Design review of a nanobody against a Planctomycetia PEP-CTERM protein

Target sequence: MKIATDFVCLAATLWAAAASAQLPPLPPMTNGDANLANNGMKHALVAYAGDALSVHLDAPPASPVTMTSGVGKSYDALFDVLEGKHFNSQHGWLPDGVLVPPAGAEVWIKRTGATTPAGAELHVYEGGMGNAMASWTMNEIYAADGAIWLWDRFMQHDLYVADLPGAYSVSFEVYLGDATTGDPLAGITPATTTFSFVVPAPEPAAAGLLLCGLLPVAAWRRGPDCLERRTTCRKS

Starting nanobody: QVQLQESGGGLVQAGGSLRLSCAASGNILSNDAMGWYRQAPGKEREFVAGIYRGLTKYADSVKGRFTISRDNAKNTVYLQMNSLKPEDTAVYYCAALRDTTFQSYWGQGTQVTVSS

The target is a PEP-CTERM protein-sorting domain-containing protein from Planctomycetia, and the sequence may represent one domain of it. The binder is a 116-residue nanobody, numbered sequentially along its chain rather than by an antibody convention. All structures and outcomes here are computed, so any effect on binding, however reasonable it looks, remains an untested prediction.

The site consists mostly of target loops, with strand residues such as H43, L94 and P95 among them. In the starting model, the nanobody's CDR2 covers a largely hydrophobic patch around target L94, P95, F154 and M155, and its K57 forms a salt bridge with target D152. CDR3 runs along target G40 and M41, making backbone hydrogen bonds to both. Binder framework residues Y37 and F47 meet the target loop that carries M129.

Substitutions always refer to the nanobody. Each design is made from, and compared with, the baseline, which is the best design up to that point and initially the starting sequence.

Design 1. L55M in CDR2, with D99L and F102L in CDR3, ranks far worse. In the baseline, binder L55 rests on target P95 and F154, binder D99 pairs its backbone with that of target M41, and binder F102 lies among target T30, M41, S89, Q90 and H157. The variant cannot be placed on the target with confidence, so its contacts are unknown. Changing both loops at once may disturb too much of the fit, but no single substitution can be blamed.

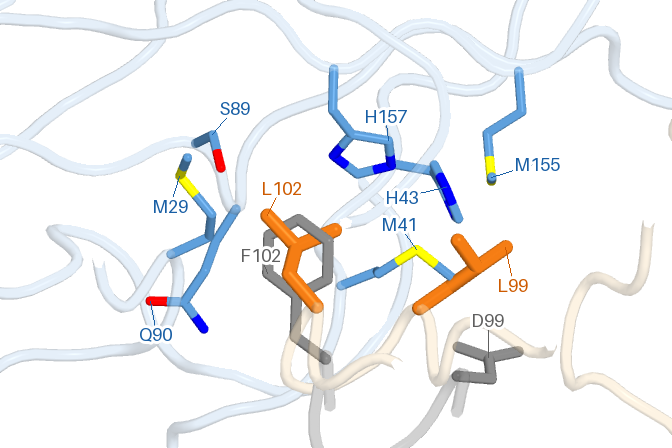
F102L and D99L, overlaid on the earlier pose near target M29, M41, H43 and Q90, with old side chains in gray, new ones in orange and target residues in blue. Dashes in these pictures mark polar contacts in a single prediction; the description keeps to bonds found in a majority of the models.

Design 2. The CDR2 pair G50V and K57N also ranks far worse. Binder K57 gives up its salt bridge to target D152 and its contact with target F154, and the asparagine hydrogen-bonds to the backbone of target R153 instead. Binder G50 grazes target F154, whereas the valine finds no consistent partner. The nanobody repositions, separating its Y52 from target F154 and its L55 from target P95, and bringing its K63 near the similarly positive target R153. A neutral hydrogen bond seems poor compensation for the lost charge pair and packing.

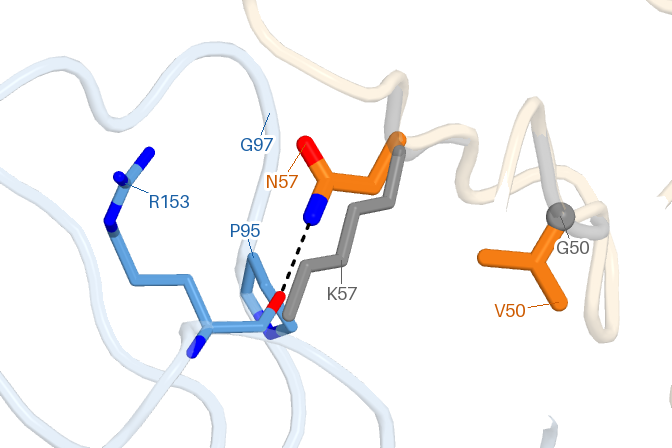
K57N and G50V, with the old binder overlaid on the new pose, beside target P95, G97 and R153.

Design 3. With I51T in CDR2 and T101P in CDR3, the nanobody ranks far worse. Either residue at binder position 51 only brushes target F154. Binder T101 lightly touches target T30, N39 and G40, and the proline does not keep those contacts. Next door, binder T100 loses its backbone hydrogen bond to target G40, although binder D99 gains a bond to the target M41 backbone. Proline restricts backbone geometry and may bend CDR3 out of register, while I51T could separately weaken the nanobody's own packing.

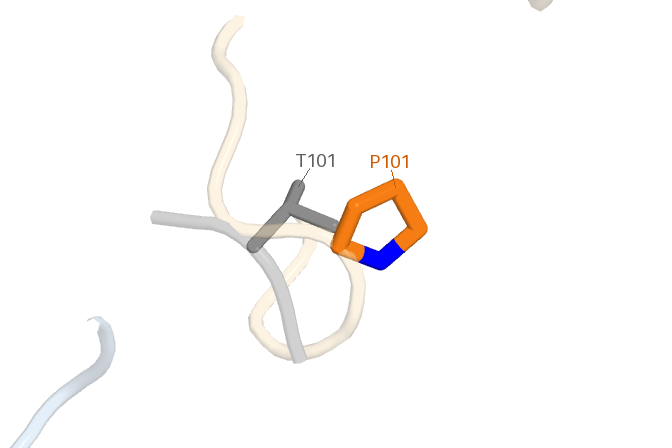
T101P, with the old binder overlaid on the new pose and no target residue near enough to be drawn.

Design 4. Y52Q in CDR2 together with S104T in CDR3 ranks far worse, and no reliable binding arrangement emerges. Binder Y52 normally spans target M41, H43, L94, F154 and M155, while binder S104 hydrogen-bonds to target N131. Glutamine cannot supply the broad, flat surface of a ring, which is a plausible cause. Threonine keeps the hydroxyl at 104, but its extra methyl group may matter too.

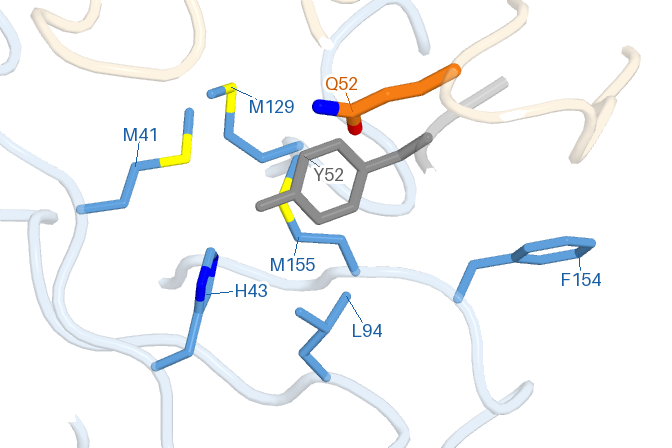
Y52Q among target M41, H43, L94, M129, F154 and M155.

Design 5. Combining Y52N and D99Y gives a design that ranks far worse. Again the placement is too uncertain to read contacts from. Asparagine is short and polar, an unlikely match for the hydrophobic patch under binder Y52, and tyrosine adds bulk where the backbone of binder 99 meets target M41. Designs 4 and 5 together suggest that position 52 needs its ring, though neither tests that alone.

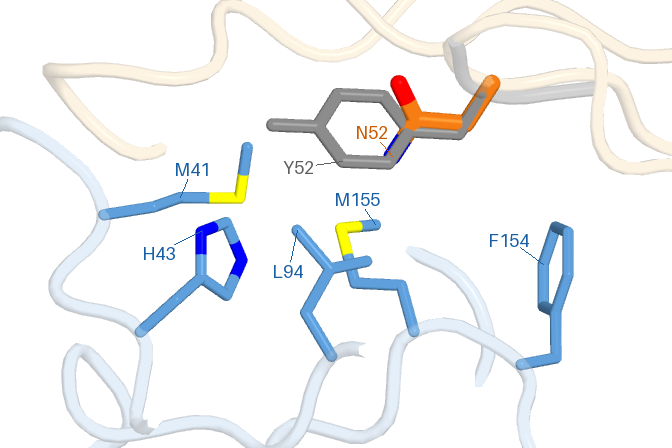
Y52N, overlaid on the earlier pose, with target M41, H43, L94, F154 and M155.

Design 6. L55I and T56S, neighbours in CDR2, rank far worse. Binder I55 still lies against target P95 and F154, and S56 skims target F154 as the threonine does. However, the nanobody settles differently, and its Y52 loses contact with target F154. Isoleucine branches closer to the backbone than leucine and could reshape the loop, but the contacts hardly account for so large a drop.

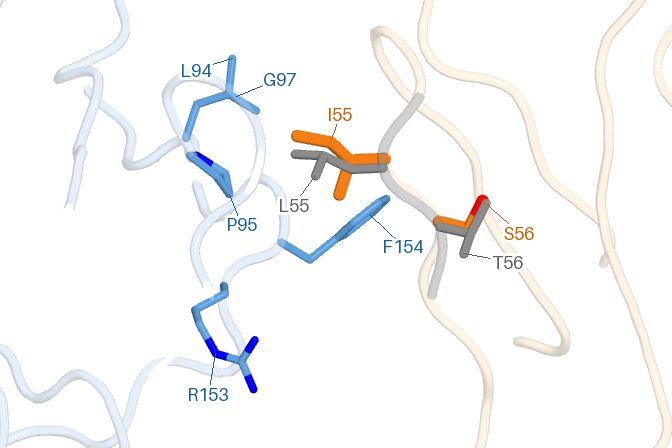
L55I and T56S near target L94, P95, G97, R153 and F154.

Design 7. G50D, Y52F and F102T together rank far worse. Binder D50 now presses against target M129 and F154, a hydrophobic setting that probably suits a carboxylate badly. Binder F52 keeps target L94, F154 and M155 but no longer reaches M41 or H43. Binder T102 trades the phenylalanine's broad packing for a hydrogen bond to the target M29 backbone and contact with M29 and G40. As the nanobody moves, its T100 loses the backbone bond to target G40. Any of these changes could contribute.

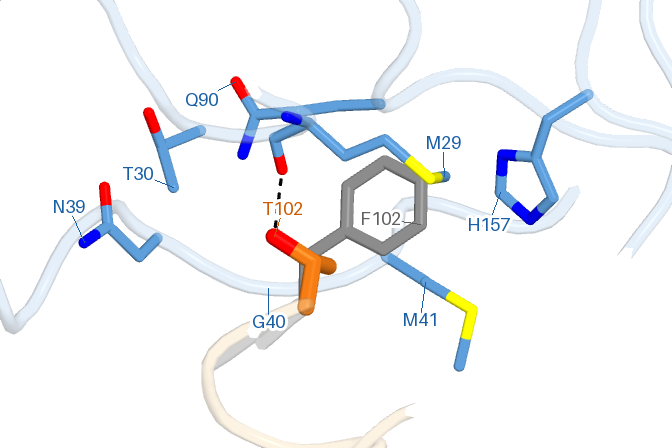
F102T with target M29, T30, N39, G40, M41, Q90 and H157.

Design 8. G54D in CDR2 with D99E in CDR3 ranks better, and both substitutions enter the baseline. Neither glycine nor aspartate at binder 54 holds a regular target contact here. Binder E99 preserves the aspartate's backbone hydrogen bond and packing with target M41. The nanobody adjusts its position, and its Y52 lets go of target M41, so that contact appears dispensable. The contacts do not explain the gain.

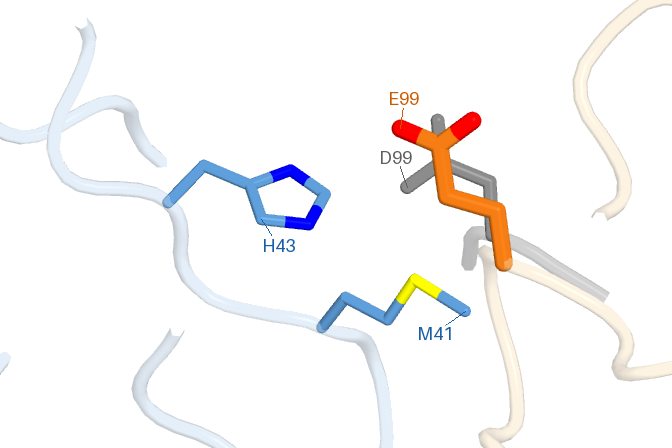
D99E beside target M41 and H43.

Design 9. I51Y with F102N ranks worse than the new baseline. The tyrosine at binder 51 touches target F154 no more firmly than isoleucine does. Binder N102 leaves the phenylalanine's contacts to hydrogen-bond with the target M29 backbone and lie against M29 and G40. In the altered arrangement, binder Y37 gains a hydrogen bond to target N131, but binder E99 approaches target D58. Repulsion between those acids, or the extra bulk at 51, may outweigh the new bonds.

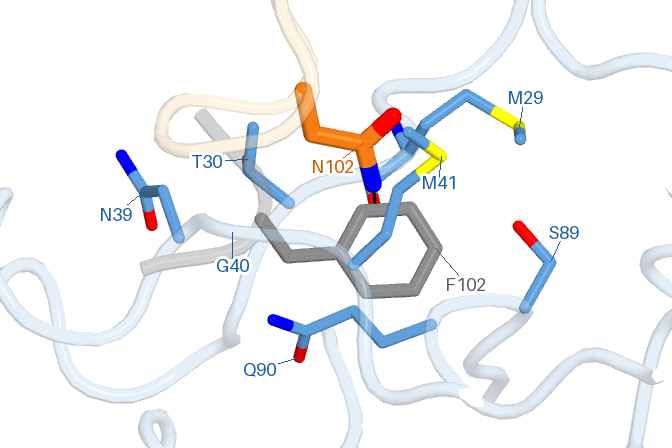
F102N near target M29, T30, N39, G40, M41, S89 and Q90.

Design 10. L55N, A95L and F102N rank better, and all three are carried forward. Binder N55 keeps the leucine's contacts with target P95 and F154 and adds a hydrogen bond to the target G97 backbone. In CDR3, binder L95 just reaches target A132, where alanine has no consistent contact. Binder N102 again bonds to the target M29 backbone and here touches target M41, which the side of binder E99 leaves as the nanobody resettles. Small amides appear well suited to these exposed loop backbones. Because F102N also occurs in design 9, its value evidently depends on context, or the gain comes from its companions.

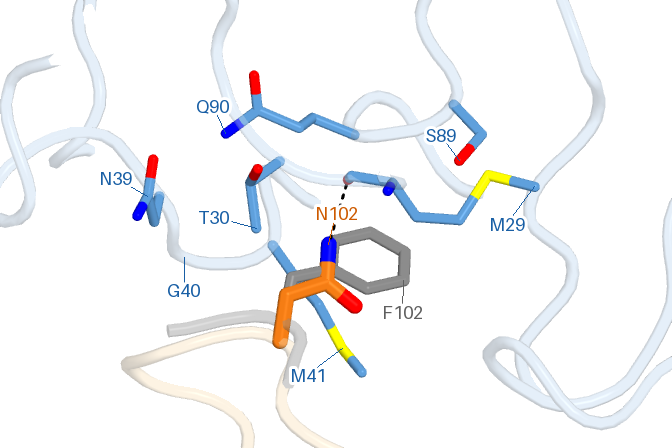
F102N, in the design that also carries L55N and A95L, with target M29, T30, N39, G40, M41 and Q90.

Design 11. The pair D54N and L95R ranks far worse. Binder D54, which by now grazes target G97 and V98, loses that touch as asparagine. Binder R95 hydrogen-bonds to the target A132 backbone, and binder Y37 and F47 move onto target M133. Meanwhile, in CDR2, Y52 parts from target F154 and N55 loses its bond to target G97. The long, charged arginine may tilt the nanobody, buying framework contacts at the expense of CDR2.

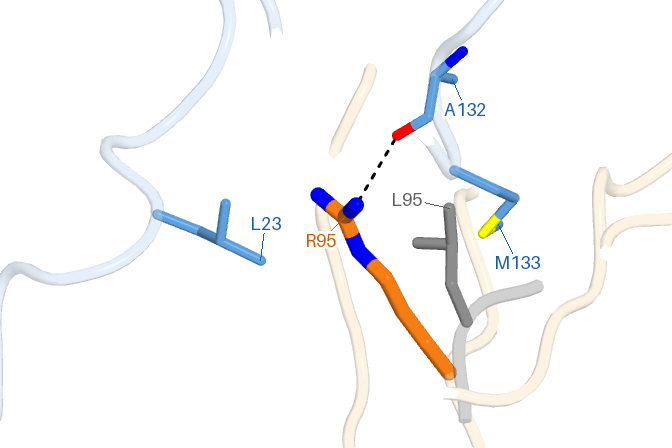
L95R beside target L23, A132 and M133.

Design 12. With K57R, L97P and T100S, the design ranks far worse. Binder R57 retains the salt bridge to target D152 and the contact with F154, so the larger changes lie in CDR3. Binder P97 meets target N131 rather than M41, and binder S100 merely brushes target L36 instead of bonding to G40. The nanobody moves, and its hydrogen bonds from E99 to target M41, N102 to target M29 and N55 to target G97 all disappear. As in design 3, a proline distorting CDR3 is a reasonable but unisolated explanation.

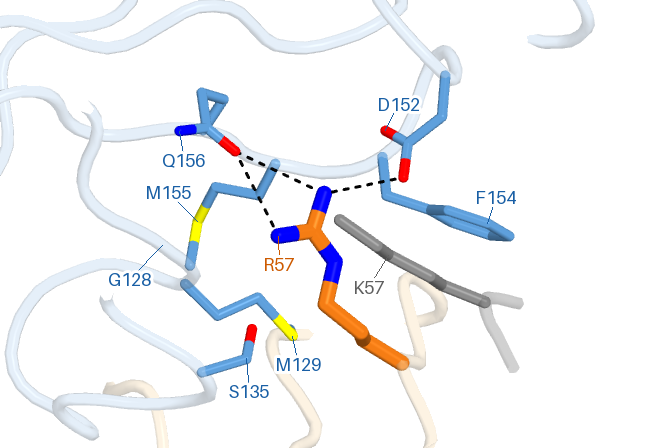
K57R with target M129, S135, D152, F154, M155 and Q156.

Design 13. A33P and M34V in CDR1 rank better and join the baseline. Binder A33 only skims target M129 and M155, whereas the proline ring sits against target M41 and M155. Binder V34 gives up the methionine's faint contact with target M129. In CDR3, E99 regains its packing with target M41, N102 adds a hydrogen bond to the target N39 backbone, and S104 nestles against target N131. The proline probably fills a hydrophobic gap between the methionines, though the valine may help from within the fold.

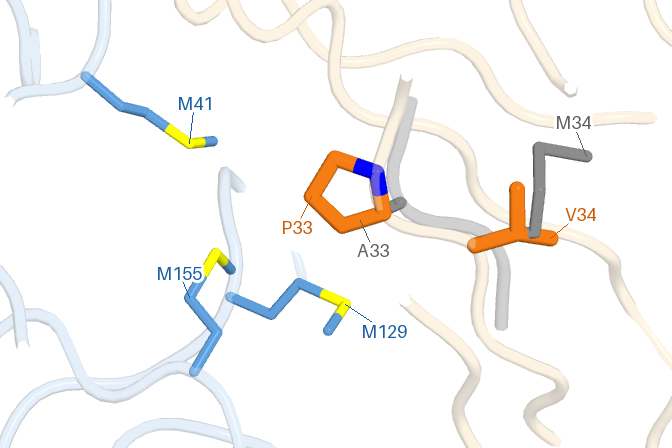
A33P and M34V with target M41, M129 and M155.

Design 14. Y52R, K57S and S104D rank far worse, leaving no dependable model of the complex. Binder 52 exchanges the ring that covers target H43, L94, F154 and M155 for a positive charge. Serine at binder 57 cannot form the salt bridge to target D152, and aspartate at binder 104 replaces the serine that bonds to the target N131 backbone. Each is a plausible loss, and their effects cannot be separated.

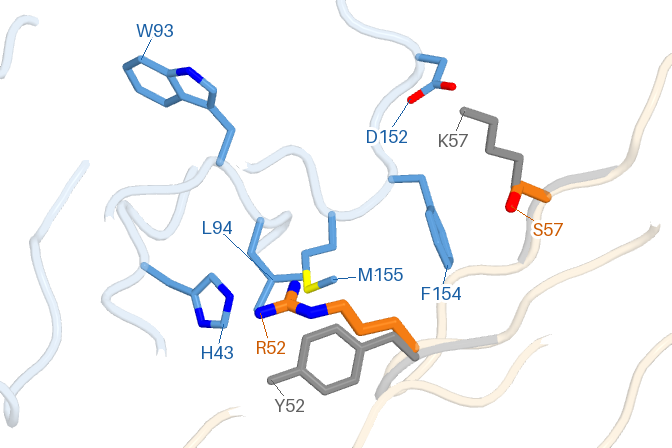
Y52R and K57S, overlaid on the earlier pose, with target H43, W93, L94, D152, F154 and M155.

The best design overall is design 13, which carries A33P, M34V, G54D, L55N, A95L, D99E and F102N. It ranks far better than the starting nanobody, and its interface is predicted with confidence.

Final nanobody: QVQLQESGGGLVQAGGSLRLSCAASGNILSNDPVGWYRQAPGKEREFVAGIYRDNTKYADSVKGRFTISRDNAKNTVYLQMNSLKPEDTAVYYCLALRETTNQSYWGQGTQVTVSS

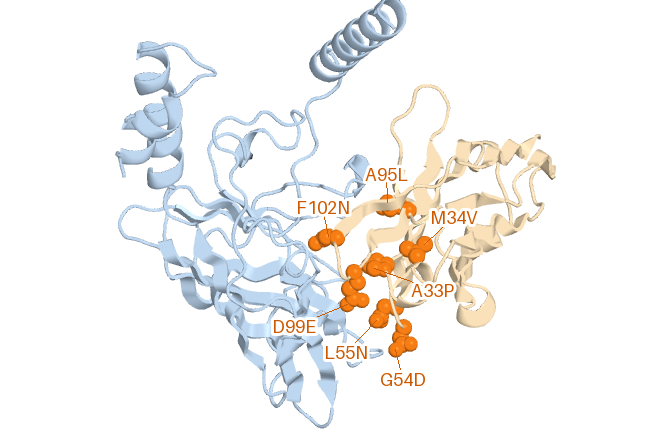
The whole final complex, with the target in pale blue, the nanobody in pale orange and the side chains that differ from the start as orange spheres.

Against this target, the predictions favor tyrosine at binder 52, over target H43, L94, F154 and M155, and a positive side chain at binder 57, paired with target D152. Around the target's methionines they favor compact hydrophobic residues: binder P33 against M41 and M155, L95 against M129, and L97 against M41 and M129. Small polar side chains suit the surrounding loop backbones, with binder N55 bonding to target G97, N102 to target M29 and N39, and S104 to target N131. CDR3 is best kept in a shape that lets binder 99 and 100 pair their backbones with target M41 and G40, although binder E99 remains near the like-charged target D58.

The predictions disfavor designs that remove the ring at binder 52 or draw it away from target F154, remove the charge at 57, enlarge G50, place arginine at 95, or put proline at 97 or 101. Every design changes several residues, so these preferences are inferences from combinations rather than the effects of single substitutions.